# Substitutions in a minibinder against a bacterial VOC domain-containing protein

Target, a bacterial VOC domain-containing protein: MPVVGIGGVFFRARDPKALLQWYQSHLGIMTTDDYQWRQAAGPTVFMPFSETTDYFPADKPWMMNFRVTELDALLASLRAAGIDVTTDAAWDTPETGRFARIIDPEGNPVELWEPPAA

Starting minibinder: SQREFEETFRRVAEPGRRAEAAPTDTNYYRLFLLVNAAARRYKNAEGTPTERLLVALAEDIADEVYGILTTNSPEAKEAFIRRARRNIEAVERL

This is the structural model for those sequences.
Amino acid sequence: MPVVGIGGVFFRARDPKALLQWYQSHLGIMTTDDYQWRQAAGPTVFMPFSETTDYFPADKPWMMNFRVTELDALLASLRAAGIDVTTDAAWDTPETGRFARIIDPEGNPVELWEPPAA
Amino acid sequence: SQREFEETFRRVAEPGRRAEAAPTDTNYYRLFLLVNAAARRYKNAEGTPTERLLVALAEDIADEVYGILTTNSPEAKEAFIRRARRNIEAVERL
Repeated sequence: MPVVGIGGVFFRARDPKALLQWYQSHLGIMTTDDYQWRQAAGPTVFMPFSETTDYFPADKPWMMNFRVTELDALLASLRAAGIDVTTDAAWDTPETGRFARIIDPEGNPVELWEPPAA
Repeated sequence: SQREFEETFRRVAEPGRRAEAAPTDTNYYRLFLLVNAAARRYKNAEGTPTERLLVALAEDIADEVYGILTTNSPEAKEAFIRRARRNIEAVERL
């Protein structure tokens, strides 16, 4: 009896309506009439890091990583909207894809990942 | 091609040295992704003895770095780091 995927991500927000609108506006995360996001198929990494990890801030119990197409266009759009984007050439390889980091309006870190071309 | 194979595994050495010089989980996670991608790409290919050894080393490095990222034991973490260093050095010698 297998688990077949992640069915939901739930997190606390000081202003849930405004935060959801921010994700919809800037990352294109859509909700249907039953509040479901129908995402494209693709790989997902599920990894419980050590409790002392420095991969994301110590006061955050997890960090979301979103798969992205056309990362350069998305980053340009985010910058035009005044959102700070962190990149580092050392993060990217032809084999693993490209990465960027942003922070949402409530201080949650978000990683953006464009997988390598097939 | 043999050139692409060598270039892929040469890329393992640089992230490995970066993780040793700055032992952050960001550097280890990038190394983990790279060695897994390299091993997966070549795992089922018919290869020379050297190529098969490089795949085995990449698989071992992936396991060791997974341990680095996930263990709460400082002693186990140090042991994983030592083993990863040896295997990265073996890749560099090939």

All structures and changes in binding described here came from computation, and none was measured.

## Candidate 1: Phe32→His/Asn72→Leu

This pair was predicted to be harmful. In the starting design, which served as the first reference, Phe32 on helix 2 lay against the target's Met47, while Asn72, in the loop after helix 3, hydrogen-bonded to the target's Ser50 and the backbone of its Glu51. Histidine is a more polar partner for methionine, and leucine has no side-chain hydrogen bonds to offer. Either could have mattered, but the candidate could not be placed reliably on the target.

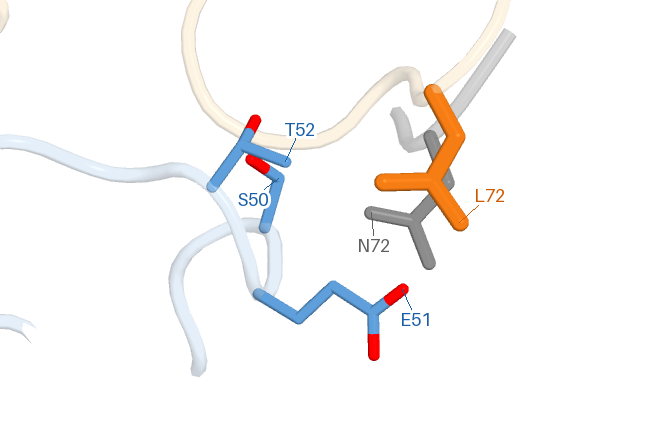
Asn72→Leu near the target's Ser50, Glu51 and Thr52, with the old side chain gray, the new one orange and target residues blue. Here and below, any dashes link polar atoms that lie close in one sampled model; the description keeps to bonds found in a majority of the models.

## Candidate 2: Arg18→Glu/Ala37→Ile

Predicted affinity was lower. Arg18 on helix 1 had rested on the target's Ala90, and Ala37 on helix 2 on its Glu95. With the new binding mode uncertain, one can only infer that reversing a charge near this acidic surface, or crowding Glu95 with a branched side chain, was unfavorable.

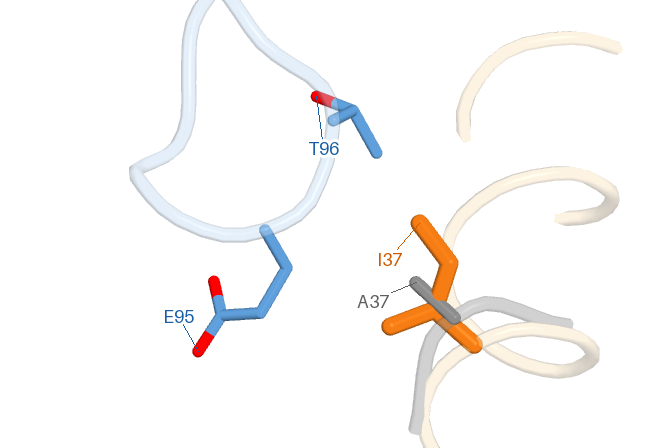
Ala37→Ile beside the target's Glu95 and Thr96.

## Candidate 3: Asp25→Thr/Arg30→Ile

These helix 2 substitutions reduced predicted binding. Asp25 had hydrogen-bonded to the target's Thr53 and, through the backbone, to its Asp54, while touching its Tyr55. Arg30 had lain against the target's Trp91 and Phe99, with a hydrogen bond to Tyr55 and a salt bridge to Glu111. Both replacements branch close to the backbone and may have fitted poorly, though no dependable complex emerged to separate their effects.

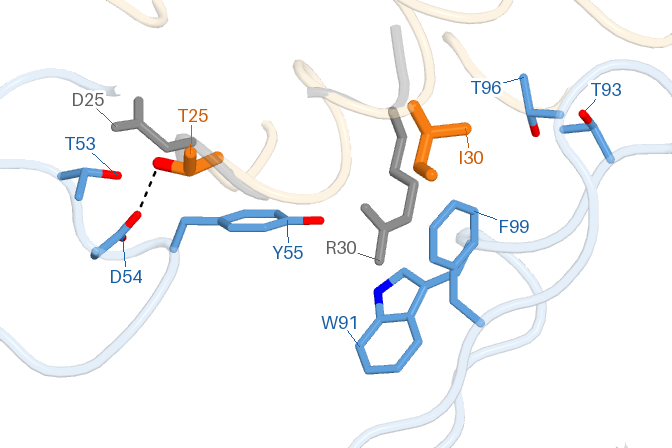
Asp25→Thr/Arg30→Ile among the target's Thr53, Asp54, Tyr55, Trp91 and Phe99.

## Candidate 4: Glu20→Leu

Predicted binding improved, and this candidate became the reference. Neither residue at this helix 1 position kept up any contact with the target, so the interface does not explain the gain. Removing a negative charge or steadying the helix might have helped indirectly.

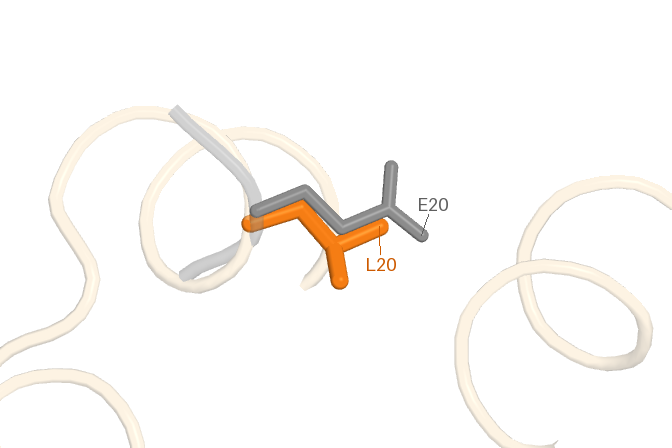
Glu20→Leu, with no target residue near enough to be drawn.

## Candidate 5: Thr70→Leu

The substitution was predicted to be harmful. Thr70 on helix 3 had only grazed the target's Met47, Pro48 and Ser50, whereas leucine settled against Met47. Such a hydrophobic pairing would normally look attractive, and the contacts leave the decline unexplained.

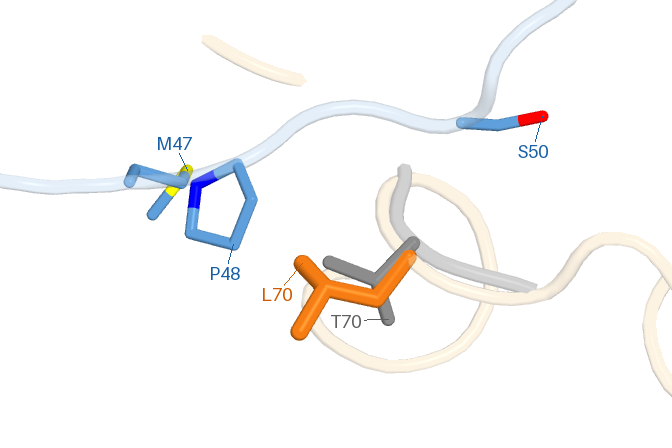
Thr70→Leu next to the target's Met47, Pro48 and Ser50.

## Candidate 6: Asp25→Glu

Predicted affinity was much lower. Glutamate keeps the charge but adds a methylene group, and the model no longer found a convincing way to dock the binder. Aspartate's short reach probably suited its close fit against the target's Thr53, Asp54 and Tyr55.

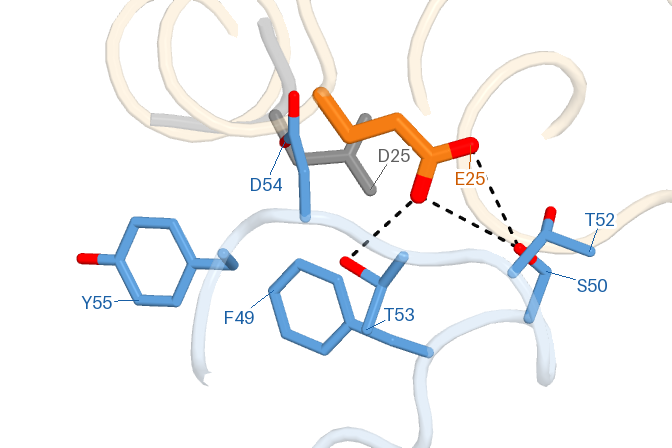
Asp25→Glu beside the target loop that includes Thr53, Asp54 and Tyr55.

## Candidate 7: Asp25→Asn

Here predicted binding was reduced. Asparagine is about the size of aspartate and removes the like-charge pairing with the target's Asp54, yet the complex became uncertain. This suggests that the carboxylate itself was useful, perhaps as a hydrogen-bond acceptor for the target's Thr53.

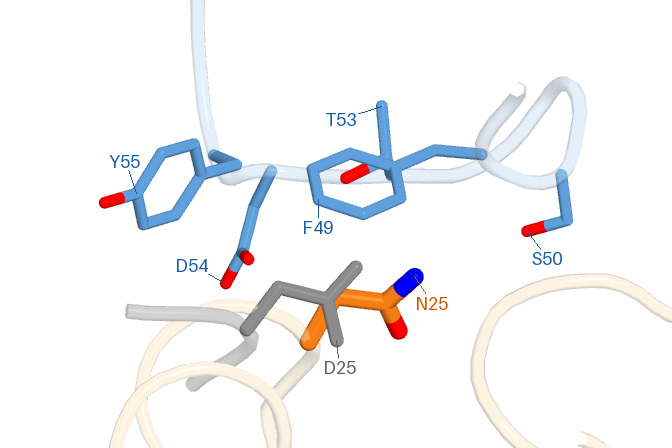
Asp25→Asn near the target's Ser50, Thr53, Asp54 and Tyr55.

## Candidate 8: Arg30→Gln

Glutamine was predicted to be harmful, and it left the binder without a well-defined position. It removed a positive charge near the target's Arg101, but could not form the salt bridge to Glu111. It also offers less surface to the target's Trp91 and Phe99, so lost charge pairing and lost packing are both plausible causes.

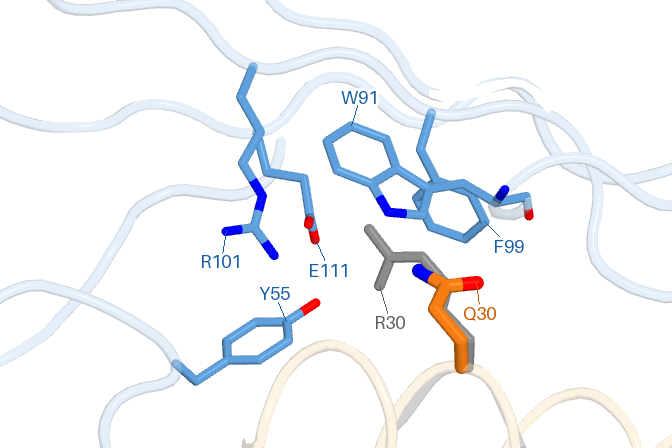
Arg30→Gln among the target's Tyr55, Trp91, Phe99, Arg101 and Glu111.

## Candidate 9: Leu69→Gln/Asn72→Gln

Predicted binding was sharply reduced. Leu69 on helix 3 had nestled against the target's Met47 and Phe49, with a main-chain hydrogen bond to its Ser50. Glutamine put a polar group on that greasy patch, while the longer amide at binder position 72 may have overshot the target's Ser50 and Glu51. The resulting structure was too uncertain to show which mattered more.

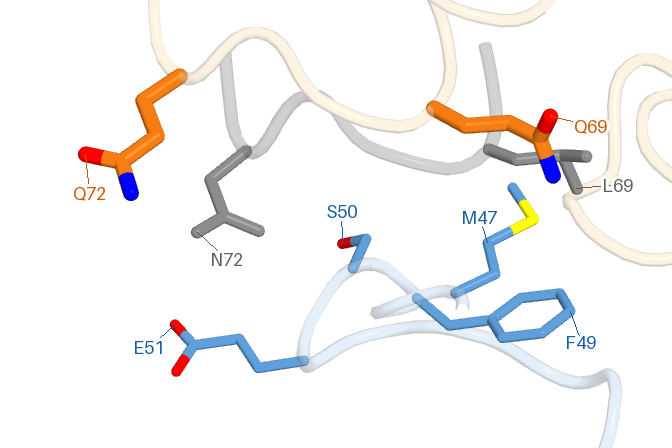
Leu69→Gln/Asn72→Gln facing the target's Met47, Phe49, Ser50 and Glu51.

## Candidate 10: Asp25→Leu/Leu69→Asp

This exchange was predicted to be very harmful, and it gave no trustworthy docking. Although the binder's composition was unchanged, a hydrocarbon replaced the hydrogen-bond partner of the target's Thr53, and a charge replaced the leucine against its Met47 and Phe49. Both sites were probably mismatched.

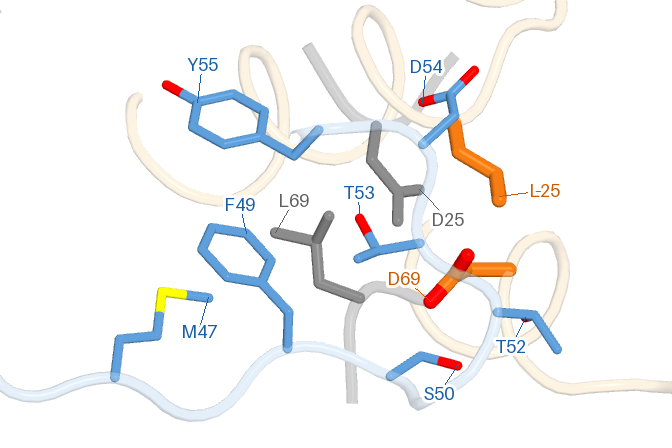
Asp25→Leu/Leu69→Asp along the target stretch from Met47 to Tyr55.

## Candidate 11: Asp25→Arg/Phe32→Tyr

Predicted affinity fell steeply. Arginine might in principle pair with the target's Asp54, but it is far longer than the aspartate that had fitted beside Thr53. Tyrosine added a hydroxyl to the ring that had touched the target's Met47. Their new contacts could not be established, though the other results at binder position 25 make arginine the likelier cause.

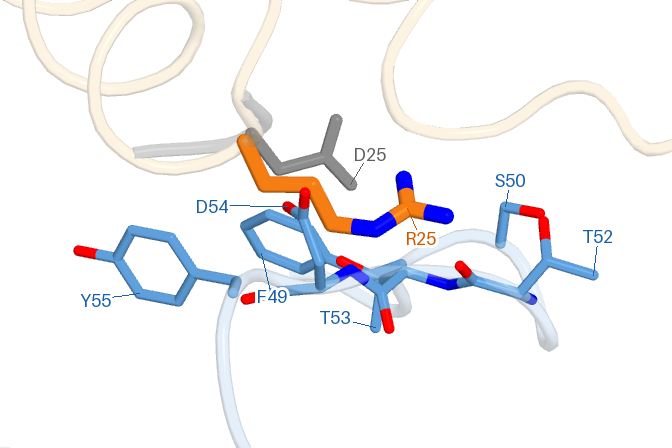
Asp25→Arg near the target's Thr53, Asp54 and Tyr55, with the candidate laid onto the earlier design's pose.

## Candidate 12: Thr26→Ser/Thr50→Val

The pair was predicted to be helpful and was carried into the new reference. On helix 2, Thr26 had touched the target's Tyr55 and Trp91, and the smaller serine kept only Tyr55. The binder's position 50, on helix 3, had no lasting target contact as threonine or valine.

Elsewhere, Arg30 came to lie against the target's Tyr55 and left its Phe99, while the binder's Phe32 and Leu34 lost touch with the target's Met47 and Thr96, respectively. Helix 2 may have settled differently, but these shifts do not clearly account for the gain, and neither substitution was tested alone.

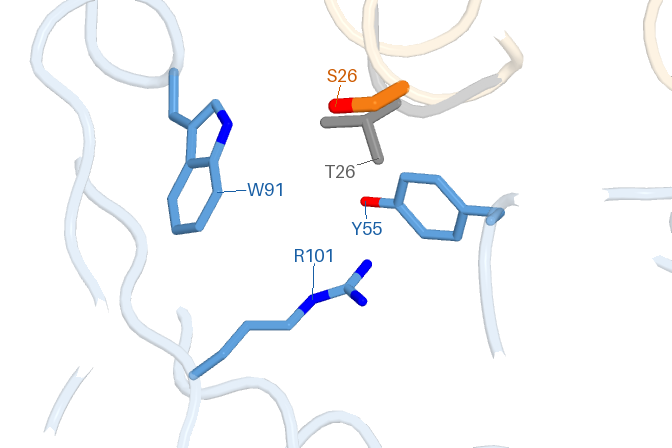
Thr26→Ser near the target's Tyr55, Trp91 and Arg101.

## Candidate 13: Arg11→His/Asp25→Glu

Predicted affinity was far lower than for the reference, with no reliable bound arrangement. Arg11 on helix 1 had leaned on the target's Pro94 and formed a salt bridge with its Glu95, a role that the shorter, mostly neutral histidine is poorly equipped to fill. However, Asp25→Glu had already caused a large predicted loss alone, so the cost of histidine is unknown.

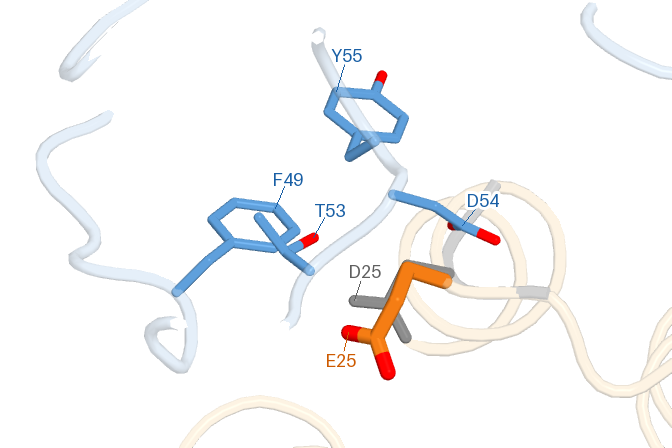
Asp25→Glu beside the target's Phe49, Thr53, Asp54 and Tyr55.

## Candidate 14: Arg18→Asn

This single substitution was predicted to be strongly harmful. Asparagine did not maintain arginine's contact with the target's Ala90, and new contacts from the binder's Arg30 to the target's Phe99 and from Leu34 to the target's Thr93 did not compensate. Arginine's reach, and possibly its charge, seems to have mattered more than its modest contact suggested.

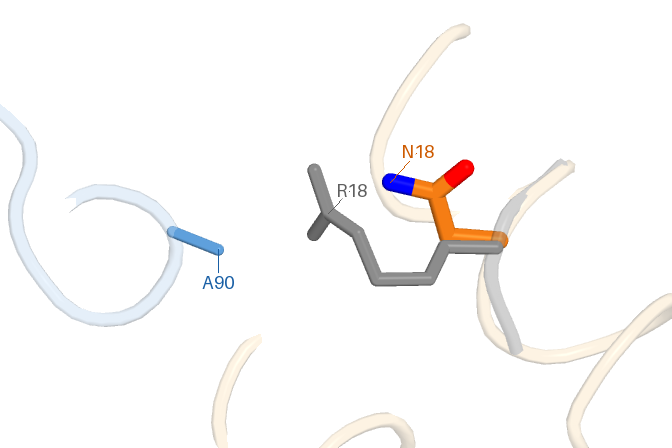
Arg18→Asn opposite the target's Ala90.

## Candidate 15: Pro15→His/Arg30→Phe

Predicted affinity was higher, making this the reference. Pro15 on helix 1 had made no persistent target contact, whereas histidine hydrogen-bonded to the backbone of the target's Ala90. Phe30 gave up arginine's hydrogen bond to the target's Tyr55 and its salt bridge to Glu111, but lay against Tyr55, Trp91 and Phe99 together and brought no positive charge near Arg101.

A large, flat side chain plausibly suits this aromatic cluster, which would fit the poorer predictions with glutamine and isoleucine. Still, the new hydrogen bond or the removal of a helix-straining proline could have supplied the gain, so neither substitution can take sole credit.

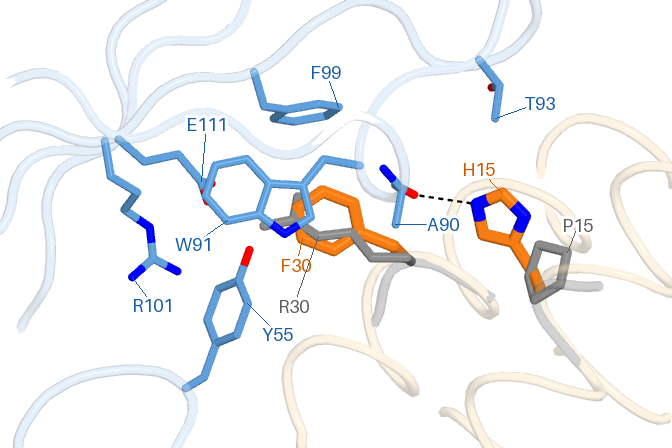
Pro15→His/Arg30→Phe with the target's Tyr55, Ala90, Trp91, Phe99, Arg101 and Glu111.

## Candidate 16: Leu69→Lys

Predicted binding was greatly reduced. Lysine held neither leucine's contacts with the target's Met47 and Phe49 nor the main-chain bond to its Ser50. The binder's Tyr66 also lost Met47, and its Thr71 and Asn72 lost their hydrogen bonds to Ser50. Leucine therefore appears to have anchored this whole region, consistent with the candidates that carried glutamine or aspartate there.

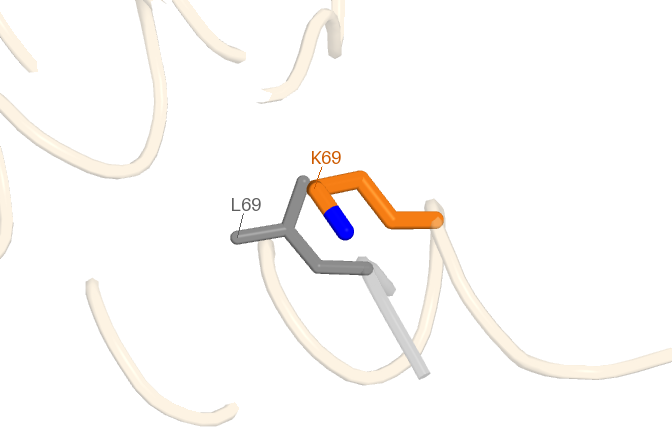
Leu69→Lys with the old binder laid onto the new pose and no target residue close enough to be drawn.

## Candidate 17: Arg18→Gln/Asp25→Glu

Together these were predicted to be very harmful. Gln18 only brushed the target's Ala90. Glu25 kept the hydrogen bonds to the target's Thr53 and Asp54, left Tyr55, and reached Phe49 and Ser50, hydrogen-bonding to the latter. The binder's Ser26 also gained hydrogen bonds to the target's Asp54.

Meanwhile, the binder's Tyr66 and Leu69 came away from the target's Met47, and Leu69 from its Phe49. The longer acid may have gained polar contacts at the expense of hydrophobic packing, although the weakened contact at binder position 18 could also have contributed.

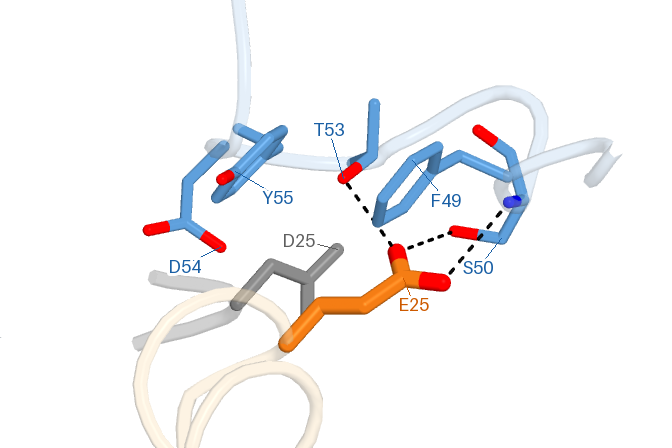
Asp25→Glu among the target's Phe49, Ser50, Thr53, Asp54 and Tyr55.

## The final design and what the target favors

Candidate 15 was the best overall, carrying Pro15→His/Glu20→Leu/Thr26→Ser/Arg30→Phe/Thr50→Val. Its predicted binding was greatly improved over the start, and its interface was modelled with confidence.

Final minibinder: SQREFEETFRRVAEHGRRALAAPTDSNYYFLFLLVNAAARRYKNAEGTPVERLLVALAEDIADEVYGILTTNSPEAKEAFIRRARRNIEAVERL

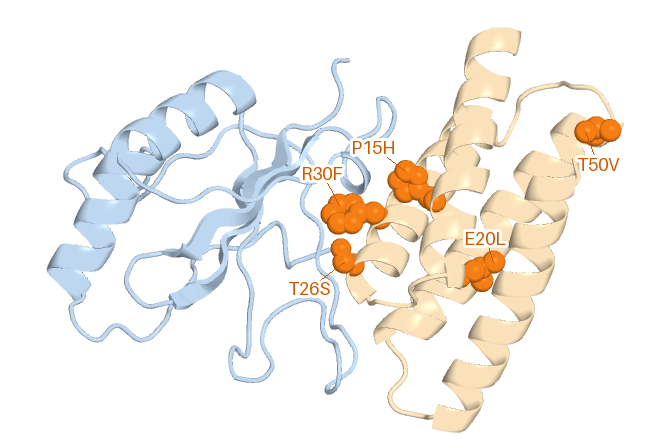
The whole final complex, with the target pale blue, the binder pale orange and the side chains that differ from the start as orange spheres.

The predictions favored hydrophobic cover for the target's Met47 and Phe49, supplied by the binder's Leu69 and Tyr29, with Tyr66 also against Met47. The target's Tyr55, Trp91 and Phe99 accepted an aromatic ring at binder position 30, with Ser26 and Leu33 alongside, although Phe30 was tested only with His15.

At the polar sites, the predictions favored particular lengths and chemistries: aspartate at binder position 25 for the target's Thr53, and a long arginine at position 18 for its Ala90, where His15 added a hydrogen bond. The binder's Thr8 and Arg11 engaged the target's Glu95, and its Thr71 and Asn72 held the target's Ser50, though none of these residues was changed alone.

The predictions argued against replacing the binder's Asp25, even conservatively, shortening Arg18, putting a polar or charged residue at position 69, or using glutamine at 30 or leucine at 70. New contacts were not enough to improve predicted binding, and the designs that fared best kept both the Asp25 hydrogen bonds and the Leu69 anchor.